Engineer: How does a nanobody grip a site that mixes charge with exposed hydrocarbon? On this bacterial DUF2188 domain-containing protein, a helix carrying glutamates and an isoleucine lies beside strands offering nonpolar side chains and backbone hydrogen bonds.

The target is: MAGRNIHVTPHGNGWNVSREGEPVASSHHDTQEEAIEVATDAARRDRVELLVHGRDGQIRMRNSFGHDPAASKG

The starting nanobody is: EVQLVESGGGLVQPGGSLTLSCAASGFTFSLYNMAWYRQAPGKKRELVAGVLRGGIGLYMDSVKGRFTISRDNAKNSVYLQMNSLRAEDTAVYYCAASRSFDLPDDYWGQGTLVTVSS

Backbone model:
């Protein structure tokens, strides 16, 4: 299977980190920031997108990893 | 007294670029997540981009690849570099700060107007 995008989703009083298509979350965190940090590390390692959901379950924010525009920044 | 002061708005042609700045004072900037929101006439305010206190940037889908959020904790400032601007990017842009990214923002600026028009 190809690399799977990673989602940060609300769950209970906290936040799950999950890969697309997998029924079981990889981890659970008390704060969204902790979940985003863990998910970012995983998305960077896997070179996939990170998708962050709001409390309403809708995707609100995203980022892609695996590309580095350092040559364009100096 | 907490202040967030946006600047850099203006009139720009489609395809052009603009850099928004937000200068913060009155709170410990490095402990806050920062964000840019925008509100176009007749539309609800929407989250455009955010940068966590640890430096992780996040974007709404329609601006990803065109906008870049960054922060400079030494200058208590957050920036939004806007490239490849489109008419639908026309809005008042607001800087906001929160201690928790999933909660309503604690502080808001007054906004800076960006108009993208030929």
């Amino acid at each position: 299977m190809a690399g799977r995008n990673i989602h940060v989703t609300p769950h209970g009083n906290g936040w799950n980190v999950s890969r697309e298509g997998e029924p079981v979350a990889s981890s659970h965190h008390d704060t969204q920031e902790e979940a985003i940090e863990v998910a970012t590390d995983a998305a960077r390692r896997d070179r996939v997108e990170l998708l962050v959901h709001g409390r309403d379950g809708q995707i609100r924010m995203r980022n892609s990893f695996g590309h580095d525009p350092a040559a364009s920044k100096g | 007294e907490v202040q967030l002061v946006e600047s850099g708005g203006g009139l720009v042609q489609p395809g052009g670029s603009l850099t928004l700045s937000c200068a913060a004072s009155g709170f410990t900037f490095s402990l806050y997540n920062m964000a840019w929101y925008r509100q176009a006439p007749g539309k609800k305010r929407e989250l455009v981009a955010g940068v966590l206190r640890g430096g992780i940037g996040l974007y709404m889908d329609s601006v990803k690849g065109r906008f870049t959020i960054s922060r400079d904790n030494a200058k208590n400032s957050v920036y939004l570099q806007m490239n490849s601007l489109r008419a639908e990017d026309t809005a008042v842009y607001y800087c906001a700060a929160s201690r928790s990214f999933d909660l309503p923002d604690d502080y808001w600026g007054q906004g800076t107007l960006v108009t993208v028009s030929s």

Analyst: With each chain numbered sequentially, binder L52, I56 and L58 in CDR2 gather around target I36, while binder G57 and Y59 hydrogen-bond to the target strand at N63 and R62. Binder N33 in CDR1, and F101 and D102 in CDR3, hydrogen-bond to the helix. All structures and binding effects here are computed predictions, not laboratory measurements.

Engineer: What does L52N+S100R do to the binder?

Analyst: Predicted affinity falls sharply. Binder L52 originally rests against target E33 and I36, while binder S100 only grazes the helix. This candidate has no reliable pose, so the cost of losing nonpolar cover is only an inference.

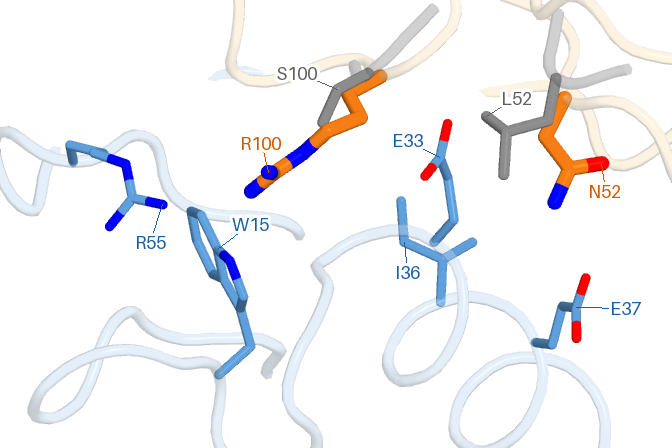
L52N+S100R near target E33 and I36, with old side chains gray, new ones orange and target residues blue. In every panel, a dashed line is a polar contact in that particular model; the discussion ignores those that don't recur across predictions.

Engineer: And aromatic rings, with L52Y+I56W?

Analyst: Predicted binding is greatly reduced. Both original side chains lie against target I36, and rings may be too bulky there, though the new arrangement is uncertain.

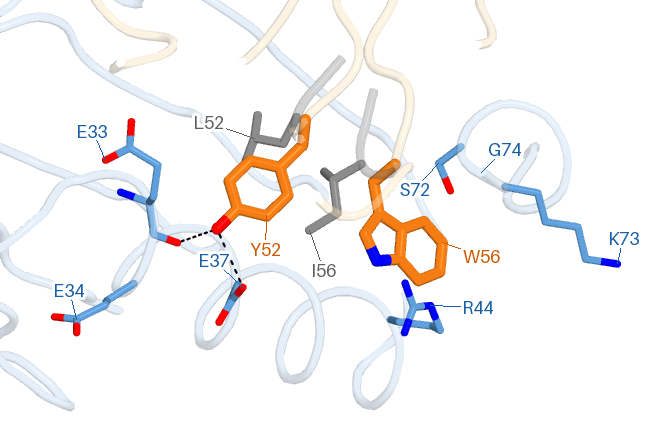
L52Y+I56W with target E33, E37 and R44.

Engineer: How about L52D+I56R+R99E?

Analyst: Predicted affinity is far lower, with no dependable placement. Charges replace the hydrocarbon around target I36, and the new acids may also repel target E33.

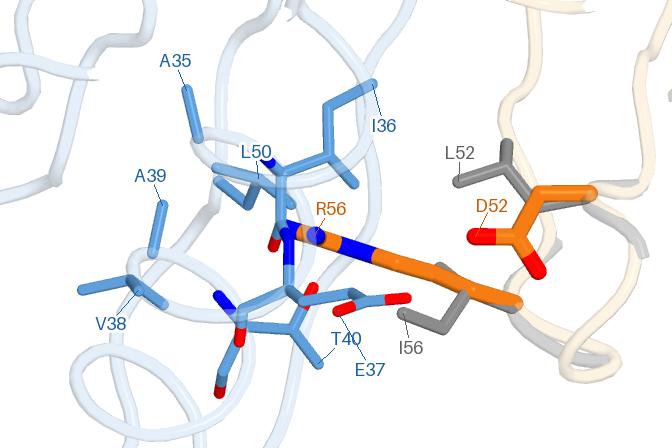
L52D and I56R overlaid on the earlier pose, near target I36, E37 and T40.

Engineer: What comes of G57L+Y59F+F101Y?

Analyst: A large fall in predicted affinity. All three original residues make backbone hydrogen bonds to the target. Leucine might distort the backbone where glycine fits, but there is no trustworthy pose to confirm that.

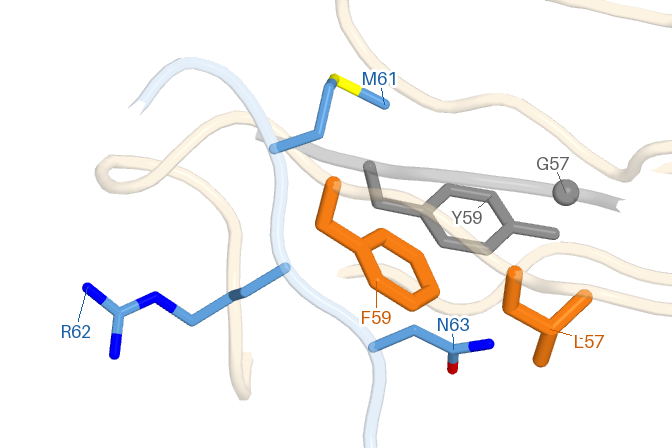
G57L and Y59F beside target M61, R62 and N63.

Engineer: And G54S+Y59F?

Analyst: Predicted affinity rises, making this the current lead. Binder S54 meets target E37, where glycine has no steady contact. Binder F59 keeps the backbone bond to target R62 and the packing on target N63, so the tyrosine hydroxyl looks dispensable. Either change could supply the gain.

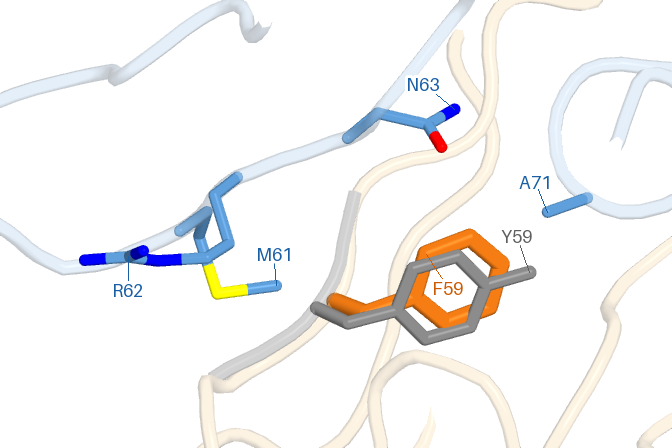
Y59F beside target M61, R62 and N63.

Engineer: What does adding G50A+R99K do?

Analyst: Predicted binding is improved, and both changes carry forward. The two positions still only brush target M61 and E33, respectively. Elsewhere, binder F101 settles against target E33 and I36, while binder L52 and K64 lose packing on target E33 and N63. The benefit may be indirect.

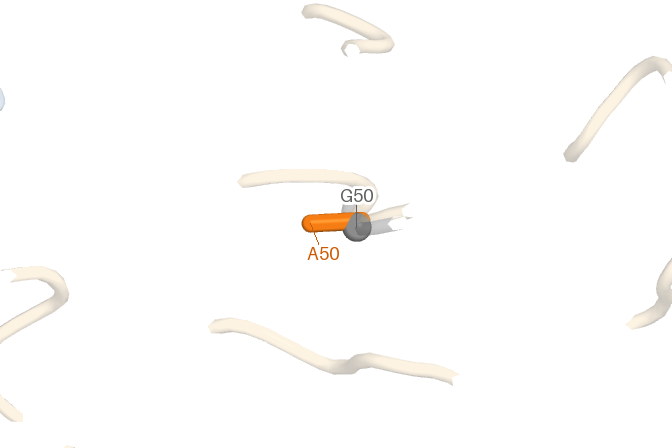
G50A, with no target residue close enough to draw.

Engineer: Then K99R+S100K+D105P?

Analyst: Predicted affinity is higher, so this becomes the current lead. Binder R99 and K100 skim target E33, with K100 also near target T31. Binder P105 has no steady contact, and F101 loses its recent helix packing. Added positive charge may suit the acidic helix, or proline may stiffen CDR3, but the contacts don't settle it.

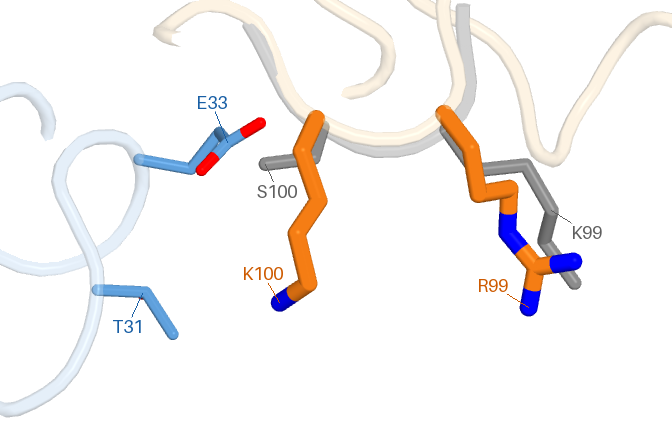
K99R and S100K near target T31 and E33.

Engineer: How does R53H+L103E compare?

Analyst: Predicted binding is essentially unchanged, and the current lead stays. Binder H53, like the arginine, only grazes the helix, and E103 gives up a faint contact with target R55. Binder F101 regains helix packing and D102 hydrogen-bonds to target W15, without evident net benefit.

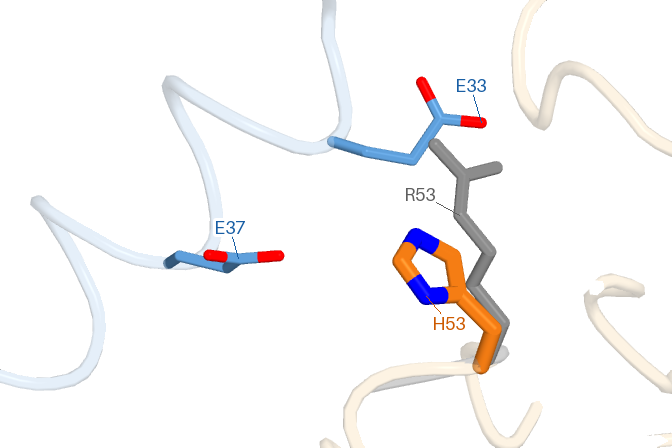
R53H near target E33 and E37.

Engineer: What about I56G+F59Y?

Analyst: Predicted affinity falls steeply. Binder I56 spans target I36, E37 and T40, whereas glycine merely brushes target R44. Tyrosine keeps the strand contacts of binder F59, so the missing isoleucine is the likelier cause.

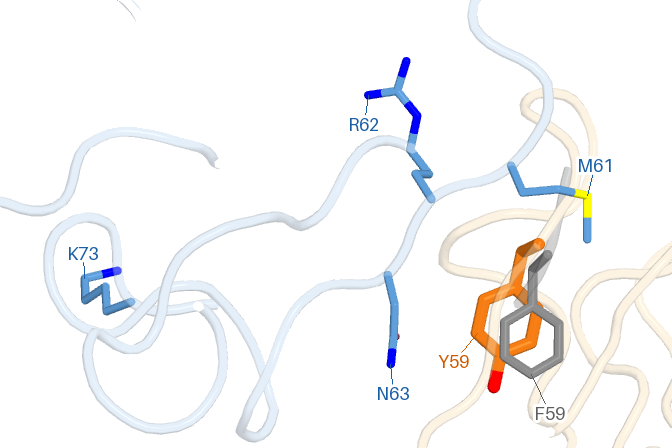
F59Y beside target M61, R62 and N63.

Engineer: And F59I+L103W?

Analyst: Predicted binding is much reduced. Binder I59 retains the backbone bond to target R62 but no longer lies against target N63, which a flat ring may cover better. Binder W103 finds no steady contact despite its size, and could share the blame.

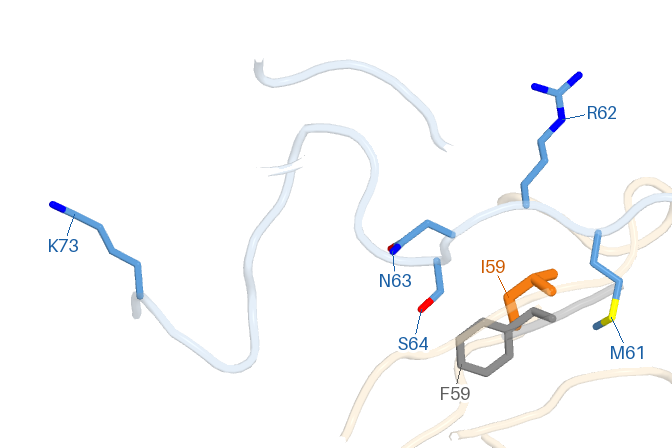
F59I with target R62, N63 and S64.

Engineer: What happens with L58Y+F59E?

Analyst: Predicted affinity is much lower. Binder L58 sits on target V52 and M61, while tyrosine reaches target I36, L50, M61 and N63 and hydrogen-bonds to target T40. However, binder E59 loses the strand contacts, and the salt bridges from binder D61 to target R62 and binder K64 to target E49 disappear. The new contacts apparently cannot offset a loosened strand.

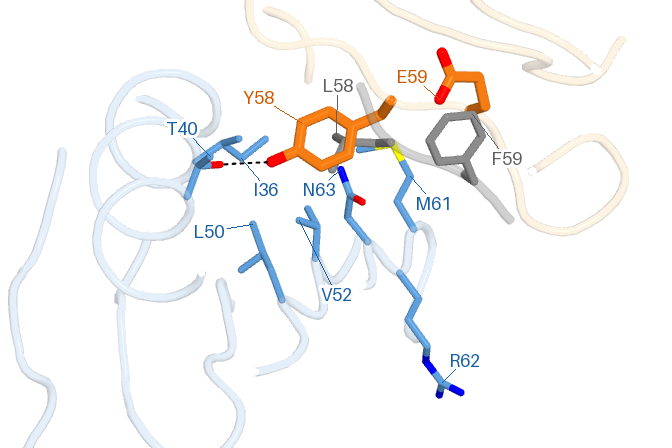
L58Y+F59E among target I36, T40, M61, R62 and N63.

Engineer: How does S54H+F101A fare?

Analyst: Predicted affinity falls, though less severely. Binder H54 still meets target E37. Binder A101 keeps the backbone bond to target E33 and rests against it, but loses the ring's contact with target M61, which may account for part of the cost.

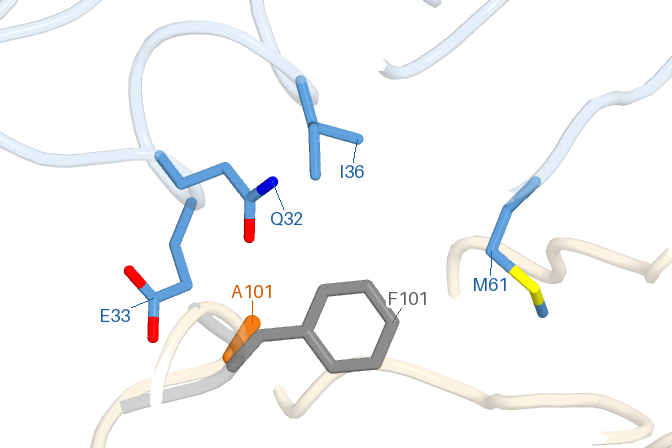
F101A with target Q32, E33, I36 and M61.

Engineer: And I56R+F59Y+K100D?

Analyst: Predicted binding is greatly reduced, and no convincing pose emerges. Arginine replaces the compact isoleucine on the helix, and aspartate puts an acid near target E33. Both are plausible penalties.

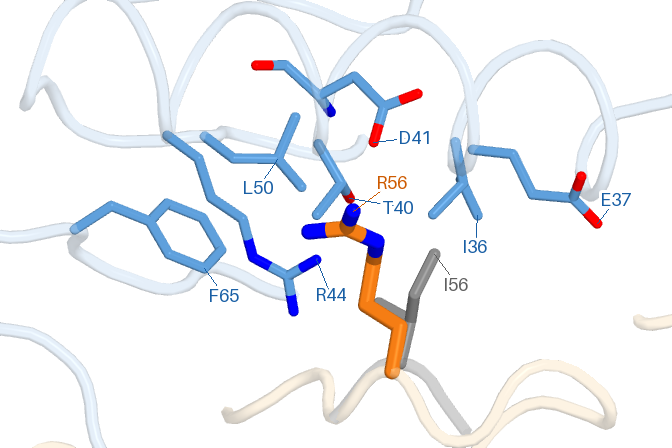
I56R overlaid on the earlier pose, near target I36, E37 and T40.

Engineer: What does L52F+G57Q give?

Analyst: Far lower predicted affinity. Binder F52 still covers target I36 and adds target E33, and binder Q57 keeps the backbone bond to target N63. Those contacts don't explain it, although binder S54 and D102 lose packing on target E37 and R55, suggesting that extra bulk shifts the fit.

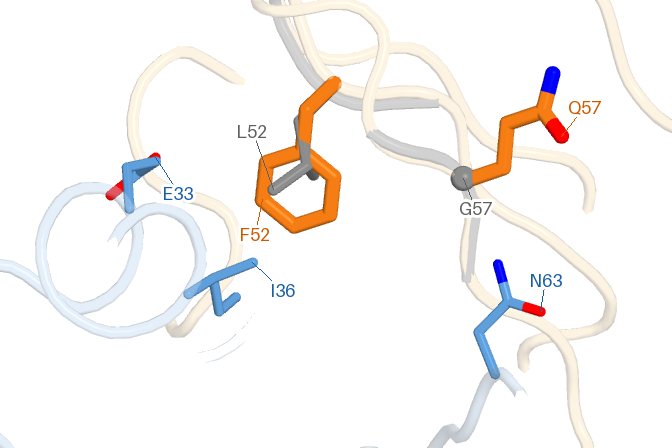
L52F+G57Q with target E33, I36 and N63.

Engineer: How about N33M+D102A?

Analyst: Predicted affinity drops heavily. Methionine loses binder N33's hydrogen bond to target E33. Alanine removes binder D102's salt bridge to target R55, backbone bond to target Q32 and packing on target W15. Binder F101's backbone bond goes too, so a connected polar network seems to come apart.

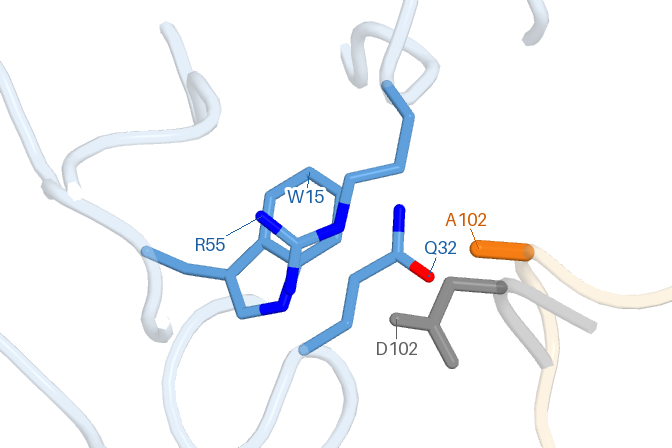
D102A with target W15, Q32 and R55.

Engineer: And F59N+L103D?

Analyst: Predicted binding is strongly reduced. Like isoleucine, binder N59 keeps the backbone bond but loses the packing on target N63. Binder D103 has no steady partner, and F101 shifts from target M61 to target I36. Since glutamate at binder position 103 is tolerated alongside R53H, suspicion falls on the lost ring.

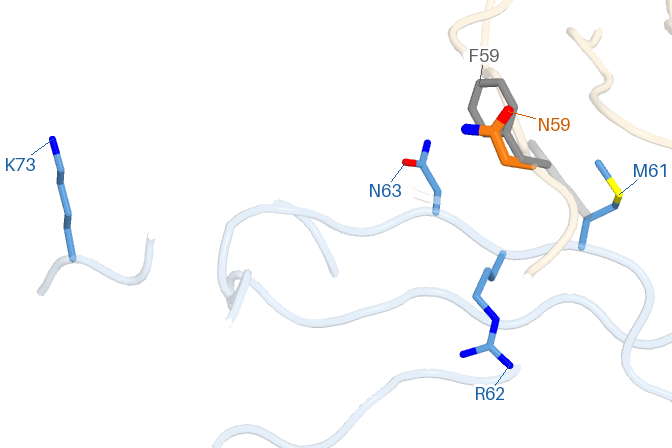
F59N beside target M61, R62 and N63.

Engineer: What about L52I+G57R+L58G?

Analyst: Predicted affinity falls a long way. Binder I52 and R57 preserve the contacts with target I36 and N63. Glycine, though, cannot replace binder L58 against target V52 and M61, and binder F59 slips off target N63. Lost nonpolar packing is a reasonable explanation, though no change is isolated.

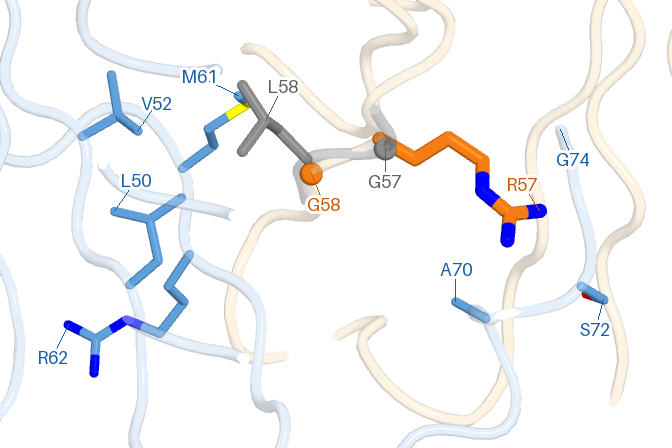
G57R and L58G near target V52, M61 and R62.

Engineer: Which candidate is best overall?

Analyst: The one carrying G50A+G54S+Y59F+S100K+D105P relative to the start. Its predicted affinity is far higher, and its modelled interface is moderately confident.

Its sequence is: EVQLVESGGGLVQPGGSLTLSCAASGFTFSLYNMAWYRQAPGKKRELVAAVLRSGIGLFMDSVKGRFTISRDNAKNSVYLQMNSLRAEDTAVYYCAASRKFDLPPDYWGQGTLVTVSS

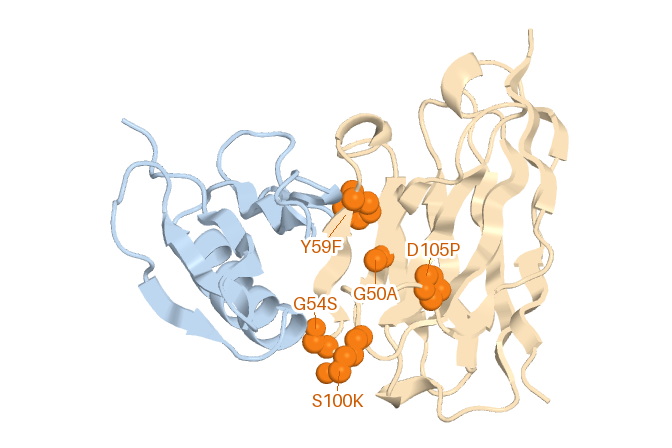
The whole complex, with the target pale blue, the binder pale orange and side chains that differ from the start as orange spheres.

Engineer: So what does this target want from a binder?

Analyst: The predictions favor medium-sized aliphatic side chains in CDR2: L52 and I56 over target I36, and L58 on target V52 and M61. Along the target strand, they favor glycine at binder position 57 and an aromatic ring at 59, with binder D61 and K64 pairing with target R62 and E49. Binder N33 and D102 supply polar partners for target E33, Q32 and R55, while binder F101 reaches target M61.

Small residues at binder positions 50 and 54, lysine at 100 and proline at 105 accompany higher predicted affinity, though the changes come in groups and individual roles remain inferences. The predictions argue against charge or large rings at binder positions 52 and 56, bulk at 57, glycine at 56 or 58, losing the ring at 59 or 101, and stripping the polar groups from 33 and 102.